Engineer: Which surface does this minibinder cover on its target, a nucleotidyltransferase domain-containing protein from Halomonadaceae?

Target: MATDTPEPRITLHPHHRRVWVKIGDTLLADTTRAIELRERGYQLRQYIPREDVRMDLLSRSETVTQCPFKGDASYFSFGDQADVAWSYEQPLEGMEVIEVKLAFNAEFAS

Starting binder: MKGFSPEAREVFQRIADILHSMNPGRANLLALPNGNVLYIVVDGSERAEREADRLMRRFKRIVREEAAQ

Co-folded model of the target and the binder:
């Protein structure tokens, strides 16, 4: 079965465009080293190295969710704003490049 | 946008329109109950970011004033 490789559901794209994240007046992340995750049927996600995130302003949550493709996600809160970010600290095989990086929860208003 | 007034929702939509027009598919926003906005911008312009910041402060003011009534 050496001739077929299924088209990947998830692709990972390092880039050097500036990515920044704010909540209110607080800049939580600012990086030129994000990994853009593209997943069929979902919005694009930016995974940000912890060195470029104000980790001192985030607190570890007890929330954990499971993704069959990426592994277990641990969550982080900003003050009383619960679960605004997540990270895969032990990602499944193939997702190593996002290991310990943070993604933030945002969506457009409809 | 459950829990937000029509005025607050209109301002939030203006923010989203500004950021989306500059960064299609890569600007993402979430309105938080306390009137803060969580947002993520890739390769944005300084002008649009300043305009969005002004509207975000207006959004927070509206939400906070309405909660005080």
């Amino acid at each position: 079965m050496a001739t077929d490789t299924p088209e990947p559901r998830i692709t990972l794209h390092p880039h050097h465009r500036r990515v920044w994240v704010k909540i209110g007046d607080t800049l939580l992340a600012d990086t030129t080293r994000a990994i853009e995750l593209r997943e069929r049927g979902y919005q694009l996600r930016q995974y940000i190295p912890r060195e470029d995130v104000r980790m001192d302003l985030l607190s570890r949550s007890e929330t954990v969710t499971q993704c069959p493709f990426k592994g277990d996600a641990s969550y982080f809160s900003f003050g009383d704003q619960a679960d605004v970010a997540w990270s895969y600290e032990q990602p499944l095989e193939g997702m190593e490049v996002i290991e310990v990086k943070l993604a933030f929860n945002a969506e457009f208003a409809s | 946008m459950k829990g937000f007034s029509p005025e607050a929702r209109e301002v939030f939509q203006r923010i989203a329109d500004i950021l989306h027009s500059m960064n299609p598919g890569r600007a993402n926003l979430l309105a938080l109950p306390n009137g803060n906005v969580l947002y993520i911008v890739v390769d944005g312009s300084e002008r649009a970011e300043r305009e969005a910041d002004r509207l975000m402060r207006r959004f927070k003011r509206i939400v906070r004033e309405e909660a005080a009534q």

Analyst: It covers an exposed strand edge, target W20 to G24, and neighbouring surface around F104 to A109. The binder's second strand pairs with that edge. All structures and binding changes here are computed from predicted interfaces, not measured.

Engineer: Call the best design so far the template. On the binder's first strand, L30 rests against target N105, A106 and E107. Would L30E make the complex more or less stable?

Analyst: More stable, by prediction, so this candidate becomes the template. E30 still touches target A106 and adds a hydrogen bond to the E107 backbone, which leucine's side chain cannot make. That may explain the gain.

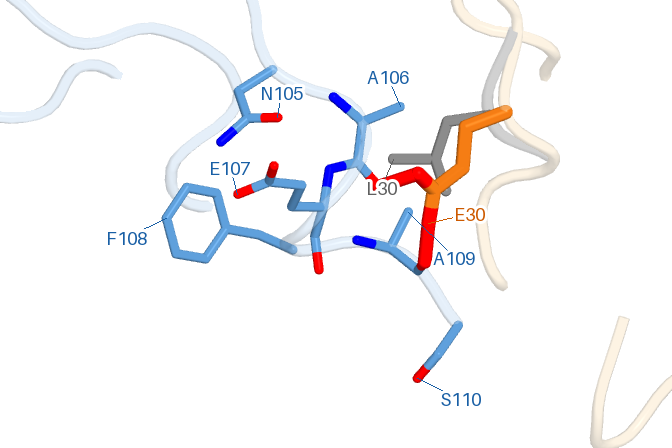
L30E, with the old side chain gray, the new one orange and target N105 to S110 blue. Dashes in these pictures mark polar contacts in a single prediction; the description keeps to bonds found in a majority of the models.

Engineer: Binder A31 has no steady contact, while L32 touches target Q81 and M56 touches target G24. Would swapping the template for A31V+L32N+M56R improve binding?

Analyst: No, a large predicted setback. The binder cannot be placed reliably, so no contacts explain it, and no single mutation can be blamed.

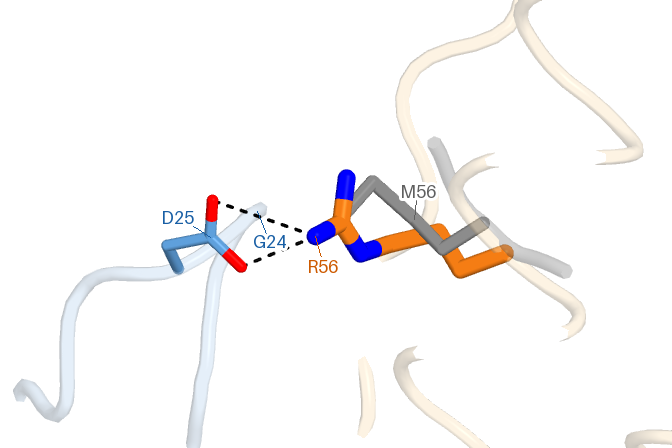
M56R with target G24 and D25.

Engineer: Second-strand N36 lies against target I23 and G24 and hydrogen-bonds to Q81. Can N36R be regarded as beneficial?

Analyst: No, it is predicted to be highly detrimental. Arginine forms a salt bridge with target D80 but gives up asparagine's contacts. A short amide probably fits this spot better.

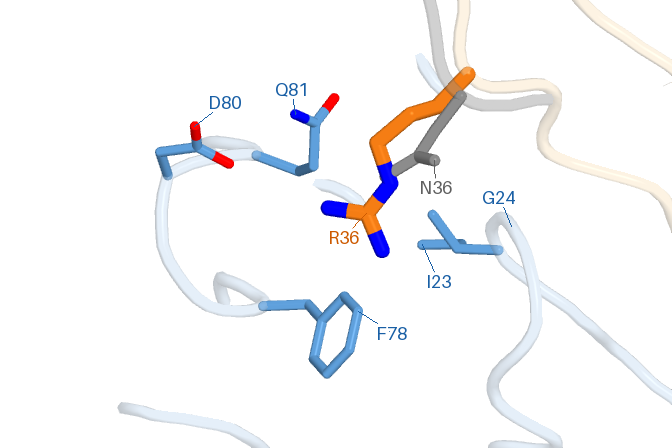
N36R with target I23, G24, D80 and Q81.

Engineer: Beside that asparagine, binder V37 pairs backbones with target G24. Loop residue D43 salt-bridges target R17 and bonds to the R18 backbone. Is N36Y+V37L+D43T bad news for binding?

Analyst: Yes, very bad news in the prediction. No trustworthy arrangement of the complex emerges, leaving the cause unresolved.

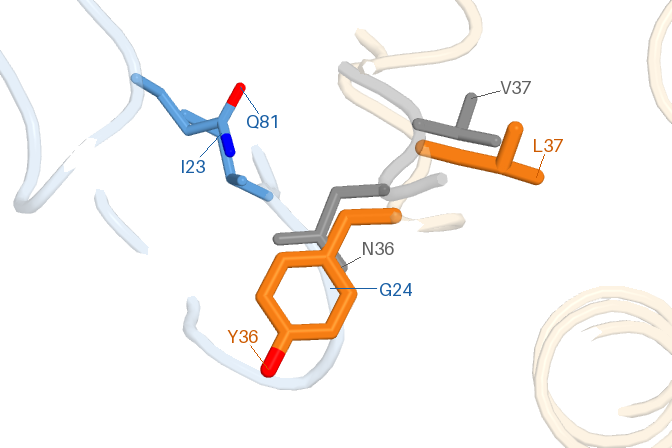
N36Y+V37L with target I23, G24 and Q81.

Engineer: R57, on the binder's second helix, forms a salt bridge with target D25. Would binding be better or worse after R57T?

Analyst: Worse, as modelled. Threonine makes no lasting contact, probably because it is too short and lacks the complementary charge.

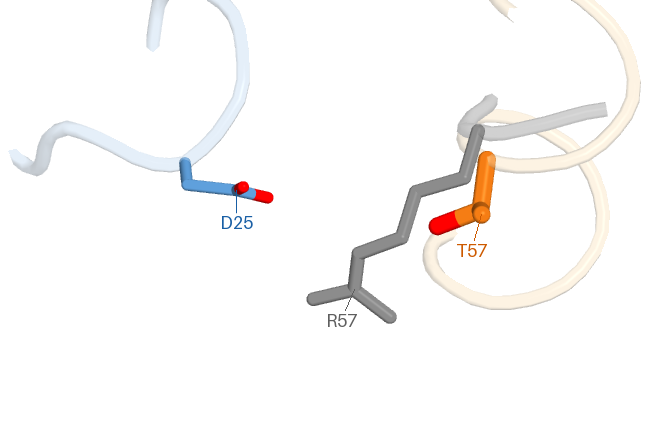
R57T with target D25.

Engineer: Binder N28 grazes target Q43 and L44, V42 sits against target R17, V19 and Q46, and R57 has its salt bridge. Would N28Q+V42L+R57N raise or lower stability?

Analyst: Lower it, by prediction. Q28 bonds to the target's L44 backbone and touches A106 to F108, but L42 keeps only target Q46, and N57 hardly reaches target D25. The losses may outweigh the gains.

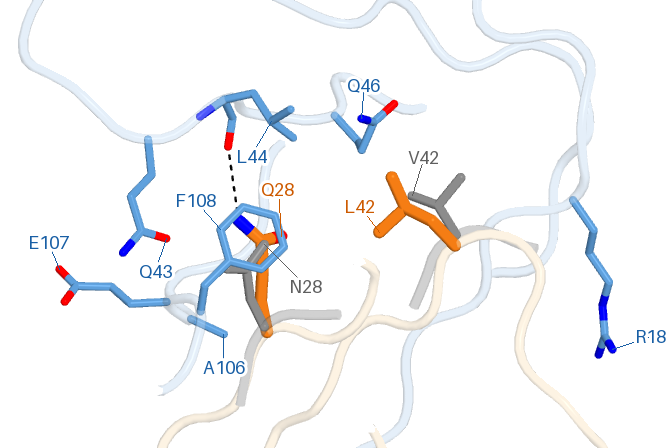
N28Q+V42L with target L44, Q46 and A106 to F108.

Engineer: Binder R26 salt-bridges target E36 and touches L44, near the like-charged R38. Binder A31 has no steady partner, and N34 hydrogen-bonds to target Q81. Would R26V+A31T+N34S improve on the template?

Analyst: No, a large computed setback. S34 keeps the bond, T31 brushes target A106, and V26 only skims target R17 and L44. Losing arginine's contacts is a plausible cause, though it is not isolated.

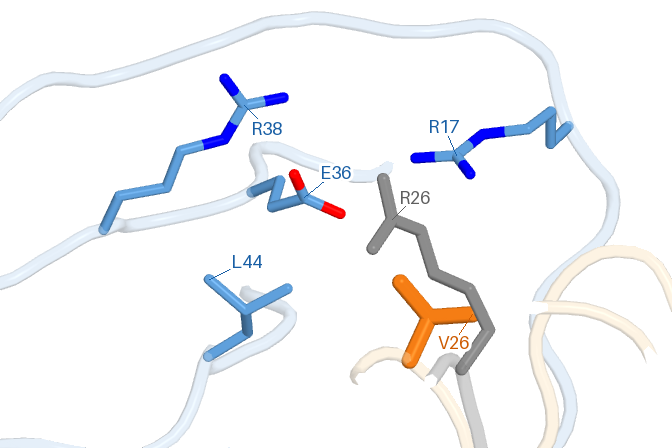
R26V with target R17, E36, R38 and L44.

Engineer: Second-helix D53 forms a salt bridge with target K22. Does D53Q count as beneficial?

Analyst: Yes, it is predicted to be beneficial, and it joins the template. Q53 scarcely touches target K22, and binder R57 loses its bridge to target D25, so the contacts do not explain the gain. Removing a negative charge near that aspartate might help.

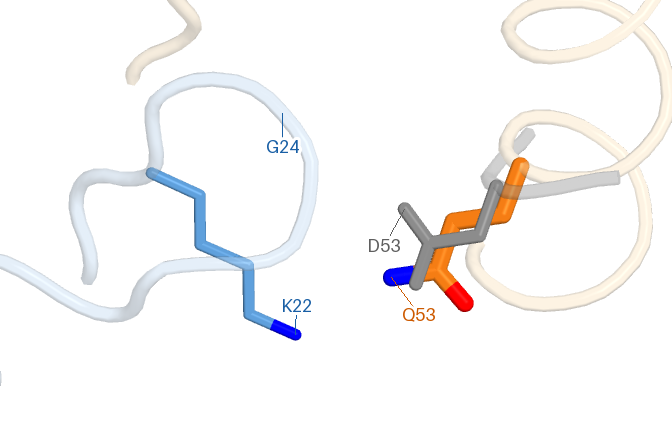
D53Q with target K22 and G24.

Engineer: First-helix H20 grazes target F108 and A109. Binder N28 now bonds to target Q43 and touches A106, while binder I40 rests on target V21 and F104. Is H20I+N28I+I40F bad news?

Analyst: Yes, predicted binding falls sharply. I20 has no steady contact, I28 loses the hydrogen bond, and F40 trades target F104 for Q46. Phenylalanine may fit that hydrophobic patch poorly, but any of these mutations could contribute.

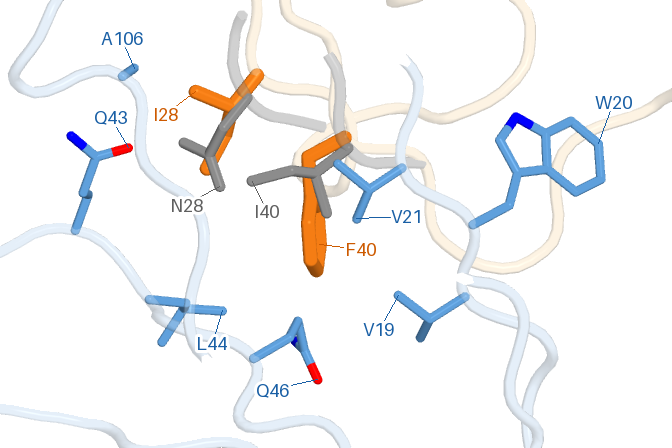
N28I+I40F with target V21, Q43, Q46 and A106.

Engineer: Binder D43 lies against target R17 and pairs backbones with R18. Better or worse binding after D43Y?

Analyst: Far worse, the model suggests. The backbone bond survives, but the packing against target R17 goes. A small acid probably suits this arginine-rich spot better than an aromatic ring.

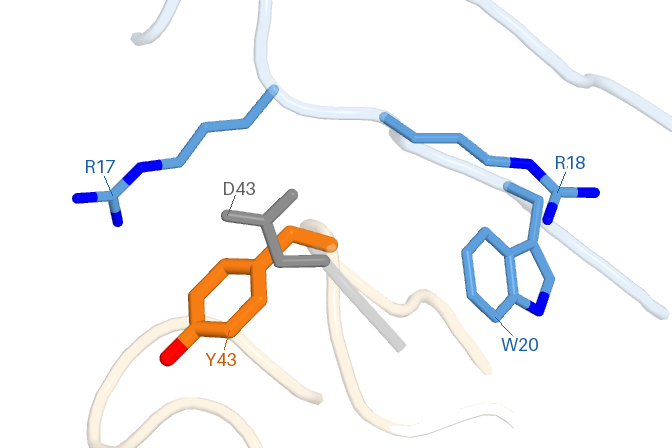
D43Y with target R17, R18 and W20.

Engineer: If D43W replaced that same aspartate beside target R17 and R18, would the complex be more or less stable?

Analyst: Much less stable, as computed. Tryptophan keeps both packing and backbone bond, so lost packing cannot explain both aromatic candidates. Lost charge or added bulk is more likely.

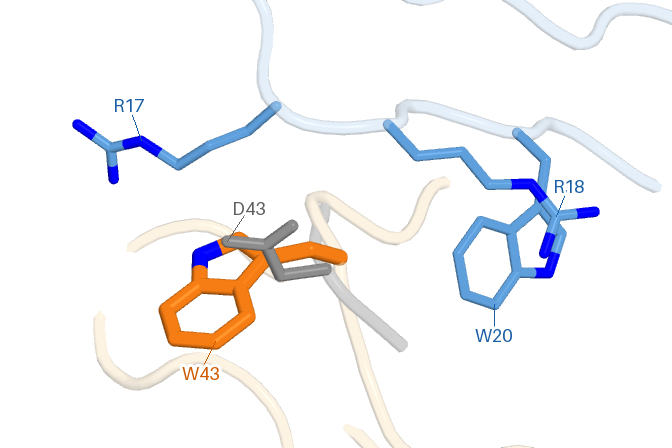
D43W with target R17, R18 and W20.

Engineer: Second-strand L38 nestles against target I23, F104, N105 and A106. Would switching to L38F be an improvement?

Analyst: No, a lateral change in predicted binding, so leucine stays. Phenylalanine also reaches target V21 and V84, but binder N34 and N36 lose their hydrogen bonds to target Q81. The effects may cancel.

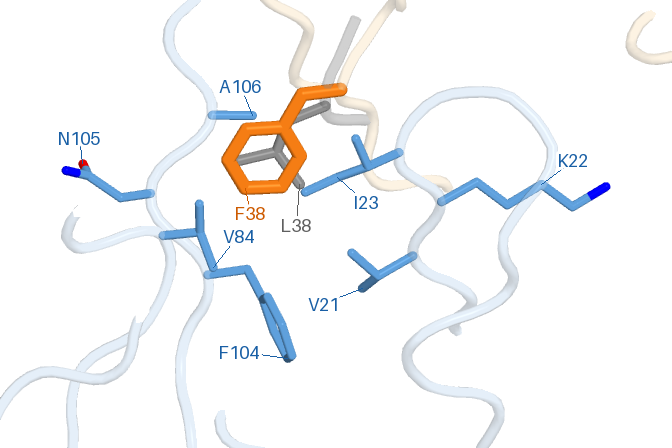
L38F with target V21, I23, V84 and F104 to A106.

Engineer: Binder N28 contacts target Q43 and A106, and V41 pairs with and packs against target W20. Binder E49 hydrogen-bonds to that tryptophan and salt-bridges target K22. Is N28D+V41M+E49D beneficial?

Analyst: Yes, by prediction, and all three enter the template. D28 touches target A109, M41 keeps valine's contacts, and D49 retains packing and the salt bridge without the tryptophan hydrogen bond. Binder A27 gains backbone bonds to target S110, and N34 bonds to target D80, although R26 loses target E36. A closer hold on the target's tail may help, but no mutation earns individual credit.

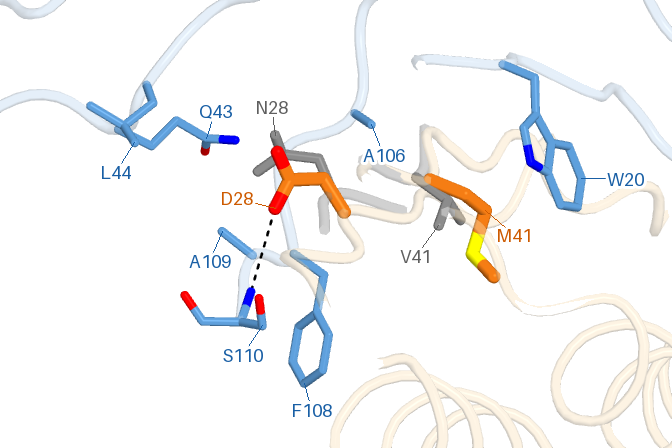
N28D+V41M with target W20, Q43, A106, A109 and S110.

Engineer: Binder V37 meets target G24 through its backbone. Would the binder do better or worse with V37H?

Analyst: Worse, in the model. That bond persists, while binder F12 loses target F108 and H20 loses target S110. Valine favors strands, so the cost may come indirectly through the binder's shape.

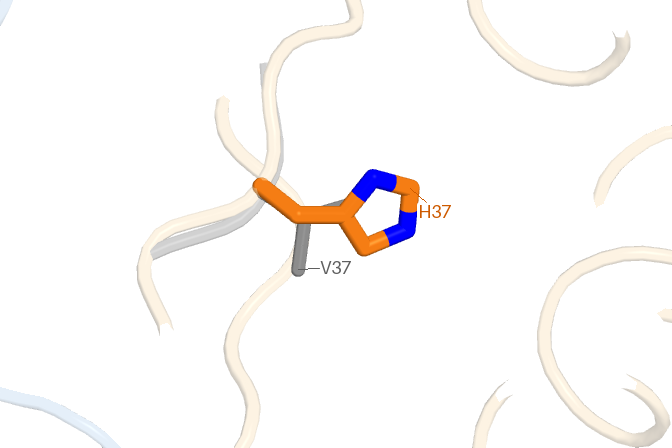
V37H, with no target residue near enough to draw.

Engineer: Binder E30 touches target A106 and E107, bonding to the latter's backbone. Binder V37 and Q53 now both bond to the backbone of target G24. Would E30I+V37I+Q53D leave the complex more or less stable?

Analyst: Far less stable, by prediction. I37 keeps its bond, I30 keeps only packing, and D53 sits near the like-charged target D25. Lost hydrogen bonds and repulsion could both matter.

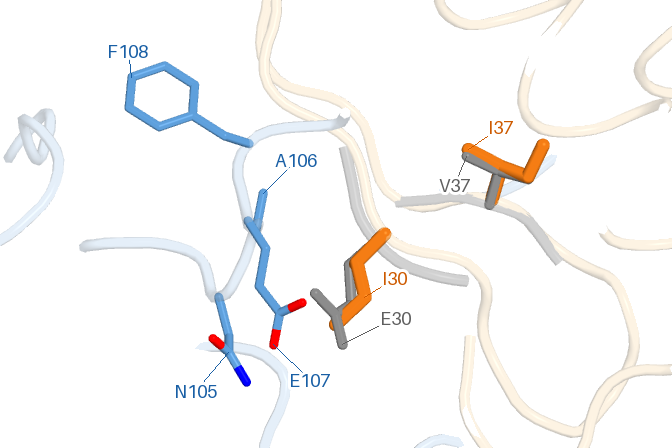
E30I+V37I with target N105 to F108.

Engineer: Binder N36 contacts target I23, G24 and Q81; V42 touches target R17 and Q46; D49 meets target W20 and K22. Would N36T+V42W+D49L improve on the template?

Analyst: No, a large setback is expected. T36 keeps only target I23, L49 loses the salt bridge, and W42 leaves target R17 while gaining H15 and V19. The added contacts apparently cannot offset the losses.

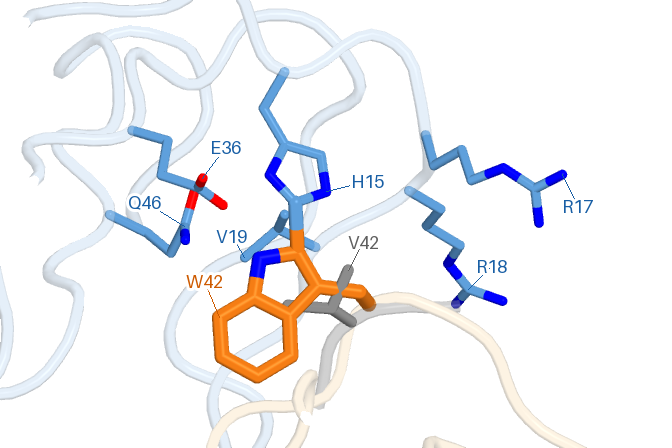
V42W with target H15, R17, V19 and Q46.

Engineer: Binder M41 pairs backbones with target W20 and lies against it. Can M41W be considered beneficial?

Analyst: No, it is strongly detrimental as modelled. Those contacts remain, but binder A27 loses target S110 and D28 loses target A109. The bulky ring may shift the binder away from the tail.

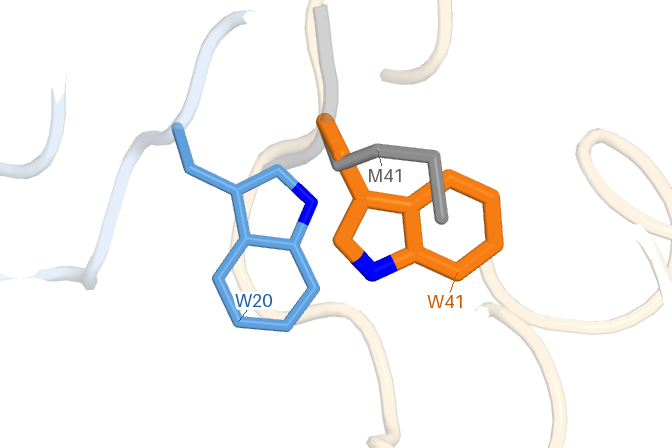
M41W with target W20.

Engineer: Binder Q53 hydrogen-bonds to the backbone of target G24. Is Q53N bad news for binding?

Analyst: Yes, predicted binding is weaker. Asparagine makes no steady contact, probably because its amide sits on a chain one carbon shorter.

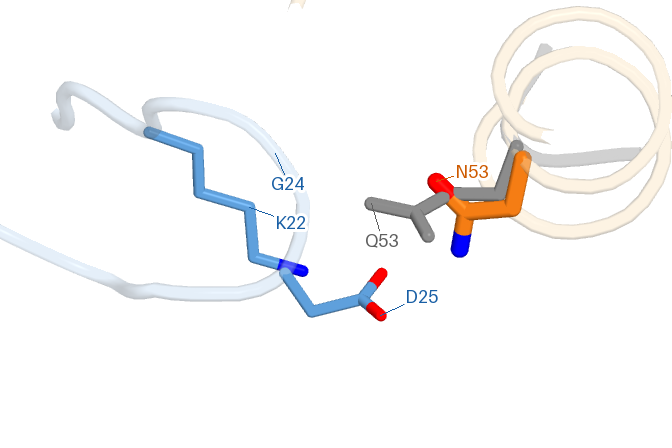
Q53N with target K22, G24 and D25.

Engineer: Which candidate ranks highest overall?

Analyst: The one carrying N28D+L30E+V41M+E49D+D53Q. It is predicted to bind far better than the start, with a confidently modelled interface.

Its sequence: MKGFSPEAREVFQRIADILHSMNPGRADLEALPNGNVLYIMVDGSERADREAQRLMRRFKRIVREEAAQ

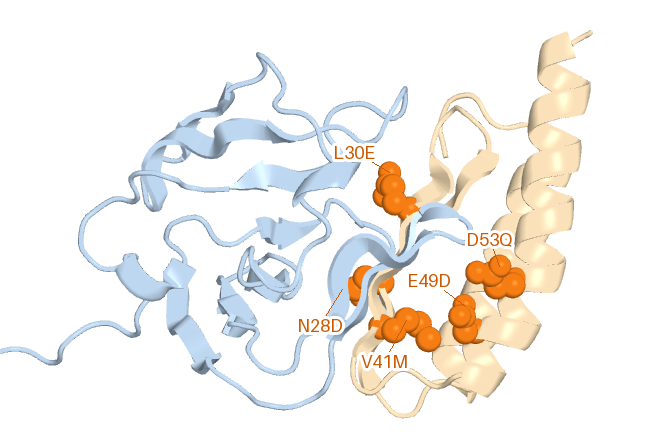
The whole final complex, with the target pale blue, the binder pale orange and side chains that differ from the start as orange spheres.

Engineer: What does this target want from a binder?

Analyst: The predictions favor backbone pairing from binder positions 37, 39, 41 and 43 to target G24, K22, W20 and R18. Hydrophobic binder L38 and I40 cover target V21, I23 and F104, with phenylalanine tolerated at 38. The binder's first strand and helix hold the target's tail, F108 to S110.

Around that core, they favor polar side chains of the right reach on the binder: glutamate at 30, asparagine at 36, aspartate at 43 and glutamine at 53. D28, M41 and D49 are supported only as a group. They disfavor arginine at 36, histidine at 37, tryptophan at 41, large aromatics at 43 and a shorter side chain at 53. Extra contacts are a poor guide when they displace existing hydrogen bonds.